Mutating a minibinder against a C2 domain-containing protein from Lamiales

Target sequence: MECRIFEITLISANDLEAFRRLCRTKVYATVSIGGAHEKRTPTDRHGEANPAWNYKMRFTLRESMVRHCNTMLVVKLFGRRRFGWDRYIGEVHTPLKELFDYAASSGGSAILGLPVMKGCVASQGGVRFSYRFGDKIVIDKLLLAESVGGWIQC

Starting binder: MVEVELLNREELSEEDRRIVLEIARAFLRWYEREQARDGSALPPRPAPEGAKARPDQSVLMPMYLPERGLYIYVHIDERGRYYVSARRA

The predicted pose of the binder on its target:
């Protein structure tokens, strides 16, 4: 089975206040690929509407999911509240294939900024991340099934 | 105010044109603030095939808007002029 490592570093977001005032809000982000295996940053306790995480996440992805499917990278932003449910702030979607092609001219790595959306409404703010794709590797299907983490079927 | 030209407006409904332009303007205001802070932070890249970009244009942002089923690309040319294009998923 052909796979690649995908590493993403969630760097920061800023200017998130377009949807609601975020004073004293502690923000974290989640990353999912293909709607599965959501990973989460630590909560930034200090940045309020301008969180910074610099947090690396790693996924092992099937080559077909990277090159041939309409698989989406989805980043969601949430505010922790002292009491009650976490508050949804917004999200971004970008096709994984576009990220791969976007990085091709720079050796498989790039940095990208995307506007934070709530529905069809764009905030004034964006999220920044860097990422890289590793080389193709062949992985035993049985060994991969025993690992915990970013295994995703197309 | 950031000026941006919509490249394929006749392929889009009036509502989608408005939405796409608003997204592009919001992104470009943010992009310009980020470039002012760190001019090397977000380098342009060659346009992917689906972006419908002119040969002299590079892409700053590829995104997907699920609520409208649109891929949206913000472009910059070698003179620093901004464009946006969108295609139906």
């Amino acid at each position: 089975m052909e796979c690649r490592i995908f590493e993403i570093t969630l760097i920061s977001a800023n200017d998130l206040e377009a949807f609601r005032r975020l004073c004293r809000t502690k923000v974290y982000a989640t990353v999912s690929i293909g709607g599965a295996h959501e990973k989460r940053t630590p909560t930034d306790r200090h940045g309020e509407a301008n969180p910074a995480w610099n947090y690396k996440m790693r996924f092992t992805l099937r080559e077909s999911m990277v090159r041939h499917c309409n698989t989406m990278l989805v980043v969601k932003l949430f505010g922790r509240r002292r009491f009650g449910w976490d508050r949804y702030i917004g999200e971004v979607h970008t096709p994984l294939k576009e990220l791969f092609d976007y990085a091709a001219s720079s050796g498989g790595s790039a940095i990208l900024g995307l506007p934070v959306m709530k529905g069809c409404v764009a905030s004034q703010g964006g999220v920044r991340f860097s990422y890289r794709f590793g080389d193709k590797i062949v992985i035993d299907k049985l060994l991969l099934a025993e690992s915990v983490g970013g295994w995703i079927q197309c | 105010m950031v000026e941006v030209e919509l490249l394929n407006r006749e392929e889009l409904s009036e509502e989608d044109r408005r939405i796409v332009l608003e997204i592009a303007r919001a992104f470009l205001r943010w992009y310009e603030r980020e470039q002012a802070r760190d001019g090397s932070a977000l380098p342009p890249r060659p346009a992917p095939e689906g972006a419908k970009a002119r040969p002299d244009q590079s892409v700053l942002m590829p995104m997907y808007l699920p609520e409208r089923g649109l891929y949206i690309y913000v472009h910059i040319d070698e003179r620093g002029r901004y464009y946006v294009s969108a295609r139906r998923a």

Every structure here is a prediction, and every verdict on binding is computed from those structures rather than measured.

What happens if the binder's I23, which rests against the target's M117 from the first helix, takes the mutation I23K? Predicted affinity decreases sharply, and the starting design remains the incumbent. The variant has no reliable placement on the target. A likely reason is that methionine offers a greasy surface, with nothing to compensate a charged lysine for the water it must shed.

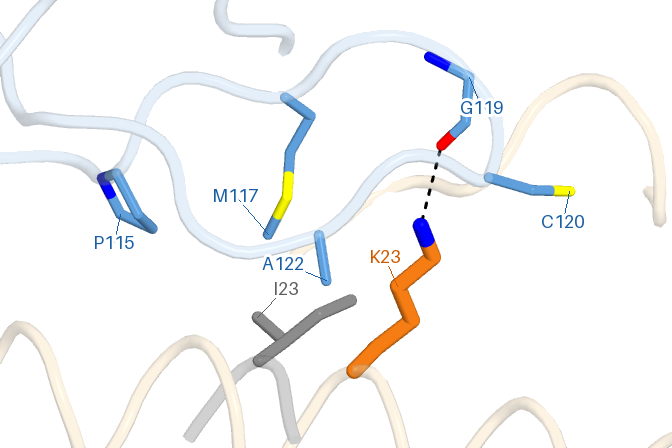
I23K near the target's P115, M117 and C120, with the old side chain gray, the new one orange and target residues blue. Here and below, any dashes link polar atoms that lie close in one sampled model; the text goes by what most predictions agree on, which may be fewer bonds.

How about E34Q together with M61F? The binder's helical E34 forms a salt bridge with the target's R128, and M61, on the first strand, lies against the target's L114 and P115. This is a far poorer predicted binder, with no trustworthy pose. Glutamine gives up the charge, and a rigid ring may not fit where flexible methionine does, but the step cannot tell us which matters.

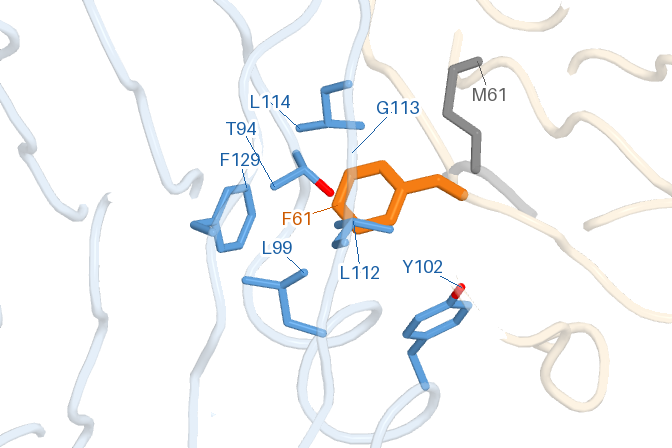
M61F among the target's L112, G113 and L114, with the variant laid onto the earlier pose.

What does V59S do to a first-strand valine that leans on the target's Y102? The modelled interface improves, and this variant becomes the incumbent. Serine still lies against Y102 and now makes a backbone hydrogen bond to it. A small, polar side chain probably lets the strand settle close to the tyrosine.

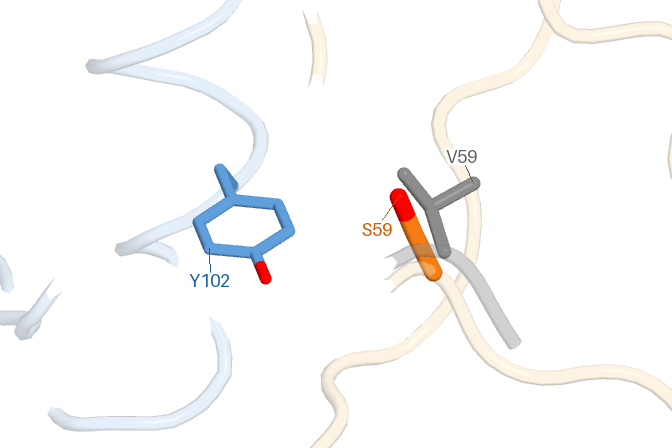
V59S beside the target's Y102.

Where do two loop mutations, R45L and E67A, take us? The binder's R45 touches the target's Y102 and hydrogen bonds to S106, while E67 sits against the target's G119 and C120. The pair is expected to be a much weaker binder and is dropped. L45 finds no lasting partner, and A67 only grazes C120. The binder's W30 and E34 gain hydrogen bonds to the target's N14, but packing on the target's V127, L112 and S105 is lost. Both new side chains may simply be too short.

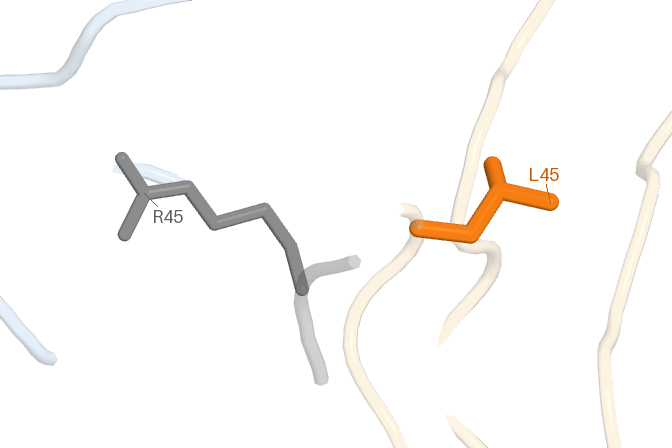
R45L, with the old binder laid onto the new pose and no target residue near enough to draw.

Suppose we combine E49P, at a loop position with no regular target contact, and Y71V, where the binder's second strand covers the target's M72 and P95? The modelled interface deteriorates badly, and no convincing complex emerges. Valine lacks the ring's reach, and proline could distort the loop, so either may be responsible.

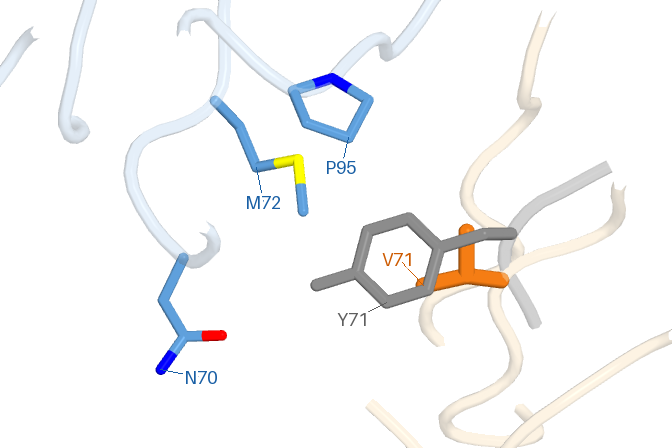
Y71V near the target's N70, M72 and P95.

And Y64I? This first-strand tyrosine touches the target's M72, H93 and P95, and its backbone hydrogen bonds to that of H93. Predicted affinity is essentially unchanged, so the incumbent stays. Isoleucine keeps all those contacts and adds the target's T94, while nearby packing on the target's E98 and M72 is reshuffled. Backbone pairing needs no ring, which may explain the tolerance.

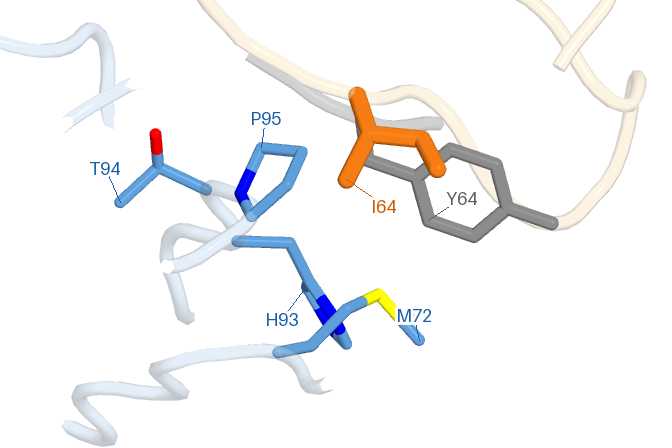
Y64I with the target's M72, H93, T94 and P95.

What if Y64F, at that same site over the target's M72, H93 and P95, comes with R45Y, replacing the arginine that meets the target's Y102 and S106? We get a better predicted binder, and both mutations pass into the new incumbent. Y45 spreads across the target's Y102, A110 and L112 and hydrogen bonds to the backbone of I111. F64 keeps the backbone pairing but packs only against M72, and the binder's S59 loses its backbone hydrogen bond to Y102. A ring tipped with a hydroxyl plausibly suits the hydrophobic patch and exposed backbone near position 45, though neither mutation can claim the gain alone.

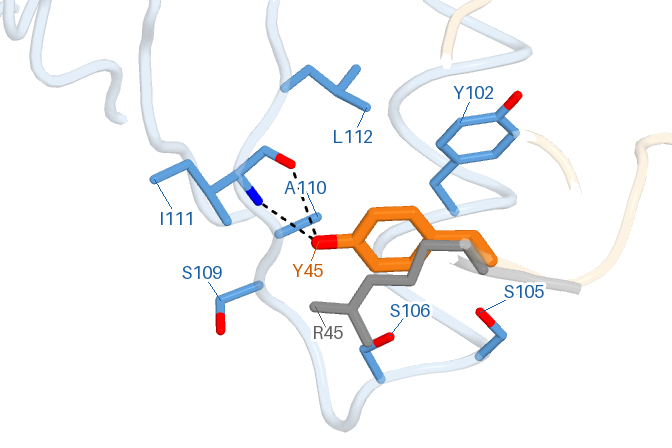
R45Y with the target's Y102, S106, A110, I111 and L112.

Back at the binder's I23, against the target's M117, how does I23N fare? Predicted affinity falls steeply, and again the binder cannot be placed with confidence. Asparagine is neutral, so charge cannot explain both results here. What it shares with lysine is polarity, suggesting that this site wants a hydrocarbon.

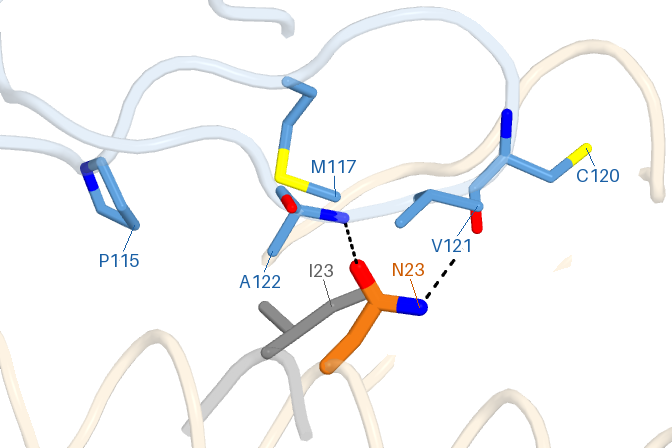
I23N near the target's P115, M117 and C120.

What should we expect from R37M with Y73K? The binder's helical R37 just brushes the target's N14, while Y73, on the second strand, both lies against and hydrogen bonds to the target's E98. The variant is expected to be a far weaker binder and is set aside. M37 makes no persistent contact, and K73 forms a salt bridge with E98, but packing by the binder's F27, W30 and P48 thins out. An exposed salt bridge may be poor payment for a ring, although R37M could also be to blame.

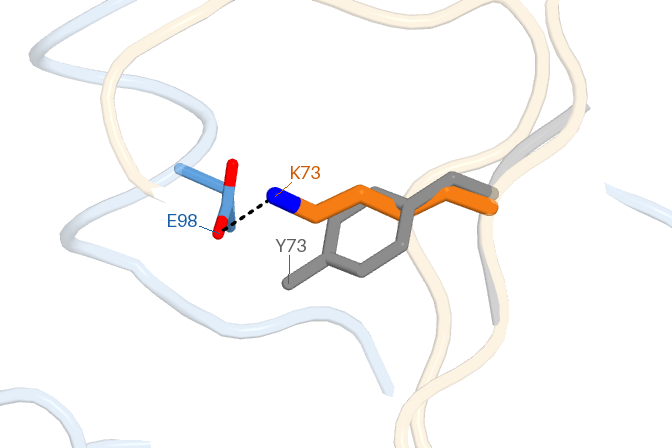
Y73K beside the target's E98.

Now take Y45L alone: what follows from replacing the tyrosine that covers the target's Y102, A110 and L112 and bonds to the I111 backbone? Predicted affinity decreases, and tyrosine stays. Leucine again holds no lasting contact, and the binder's L42 comes away from the target's I111 and L112, as does its F27 from L114. Being hydrophobic seems insufficient here without reach or a hydrogen-bonding tip.

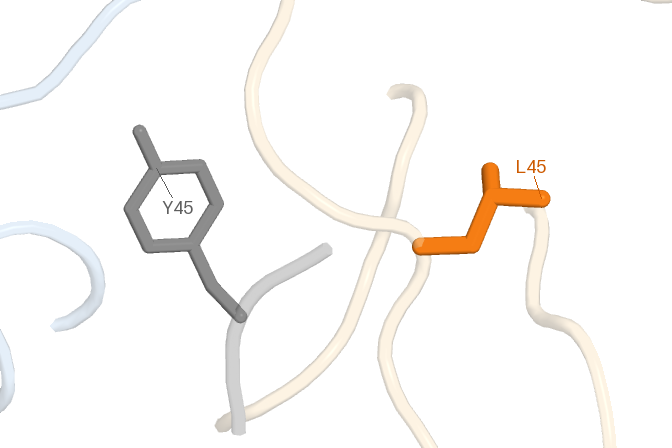
Y45L, with the old binder laid onto the new pose and no target residue within drawing range.

What about R37Y, at the binder arginine that only skims the target's N14? The result is a much poorer predicted binder, lacking any dependable pose. So faint a contact does not explain so large an effect. Perhaps arginine's charge matters near the target's D15, since both replacements tried remove it, but that is conjecture.

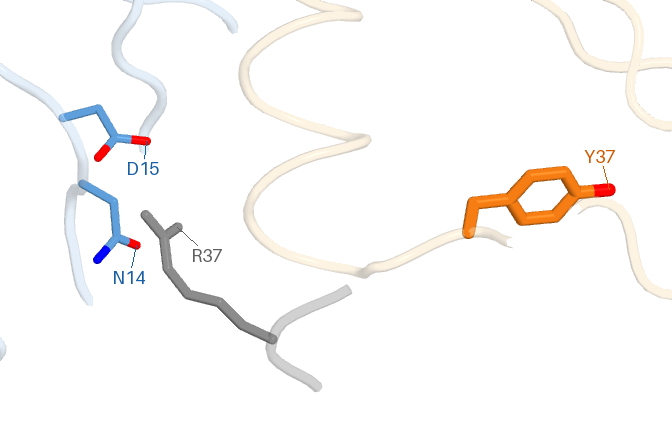
R37Y near the target's N14 and D15, with the variant laid onto the earlier pose.

How do Y45F and Y73K behave together, given that the binder's Y45 bonds to the target's I111 backbone and its Y73 to the target's E98? The modelled interface deteriorates severely, leaving no credible placement. Phenylalanine lacks the hydroxyl for that bond, but Y73K has already appeared in another large decline, so we cannot say what the hydroxyl alone is worth.

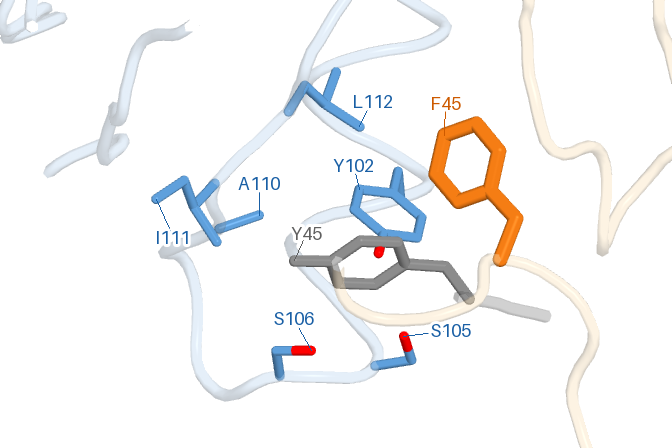
Y45F with the target's Y102, A110, I111 and L112.

What comes of W30H with S59M? The binder's helical W30 spans the target's G113, G125, G126, V127 and R128, and S59 rests on and hydrogen bonds to the target's Y102. Predicted affinity drops a long way, and the incumbent stands. H30 reaches only G125, M59 trades Y102 for a faint touch on the target's E98, and the binder's R33 loses its bond to the backbone of the target's Q124. Glycines leave a flat surface that a broad indole probably covers better than histidine, and methionine may be too long at 59. Their shares cannot be separated.

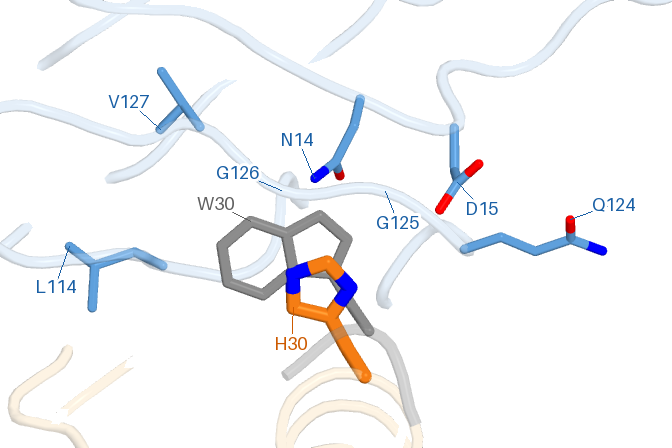
W30H over the target's Q124, G125, G126 and V127.

What is the effect of P46E, where a proline in the binder's loop touches the target's S105? This is a poorer predicted binder, so proline is kept. Glutamate finds no stable partner, and the binder's P43, F27 and W30 lose the target's I111, L114 and V127, respectively. Proline's stiffness may help hold the loop in place.

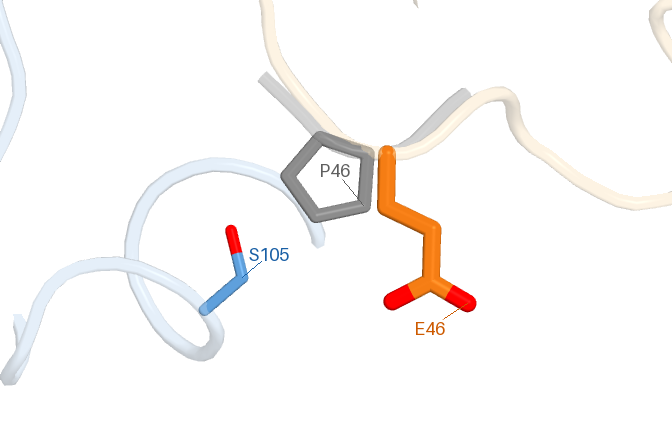
P46E beside the target's S105.

And what of L42Y, at the binder loop leucine nestled against the target's I111, L112, G113 and R128? It is expected to be a weaker binder, and leucine remains. Tyrosine keeps I111 and L112 and hydrogen bonds to R128, but the binder's W30 slips off the target's G125 and G126, and its F27 off L114. The larger ring probably displaces the helix, costing more than the new bond returns.

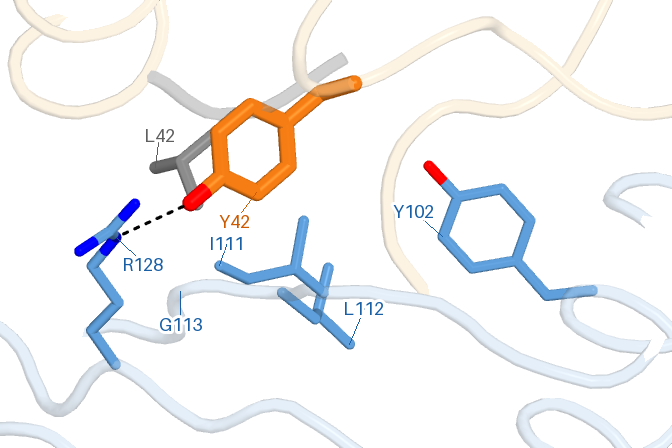
L42Y among the target's I111, L112, G113 and R128.

The best design overall therefore carries V59S, R45Y and Y64F. It has a confidently modelled interface and is expected to be a much stronger binder than the starting design.

Final binder: MVEVELLNREELSEEDRRIVLEIARAFLRWYEREQARDGSALPPYPAPEGAKARPDQSSLMPMFLPERGLYIYVHIDERGRYYVSARRA

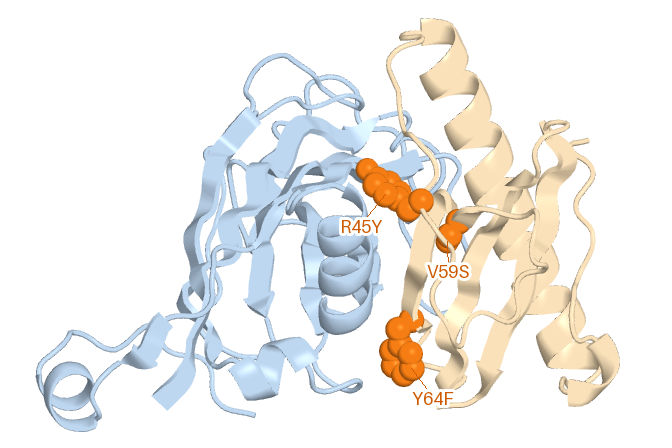
The final complex, with the target pale blue, the binder pale orange and the side chains that differ from the start as orange spheres.

So what does this target want? The predictions favor a hydrophobic residue at binder position 23 against the target's M117, compact leucine at 42 beside I111 and L112, and proline at 46 by S105. Around the target's Y102, they prefer small, polar serine at 59 and tyrosine over leucine at 45. Position 64 pairs with the target's H93 through its backbone and accepts tyrosine, isoleucine or phenylalanine. R37 is best left in place, despite its slight contact.

Less certainly, since they changed only in pairs, the predictions favor keeping the binder's W30 over the target's glycines, E34 opposite R128, M61 on L114 and P115, E67 by C120, Y71 on M72 and P95, and Y73 at E98. They count against polar side chains at 23, shorter reach at 45, extra bulk at 42, and gaining a hydrogen bond or salt bridge at the expense of surrounding packing.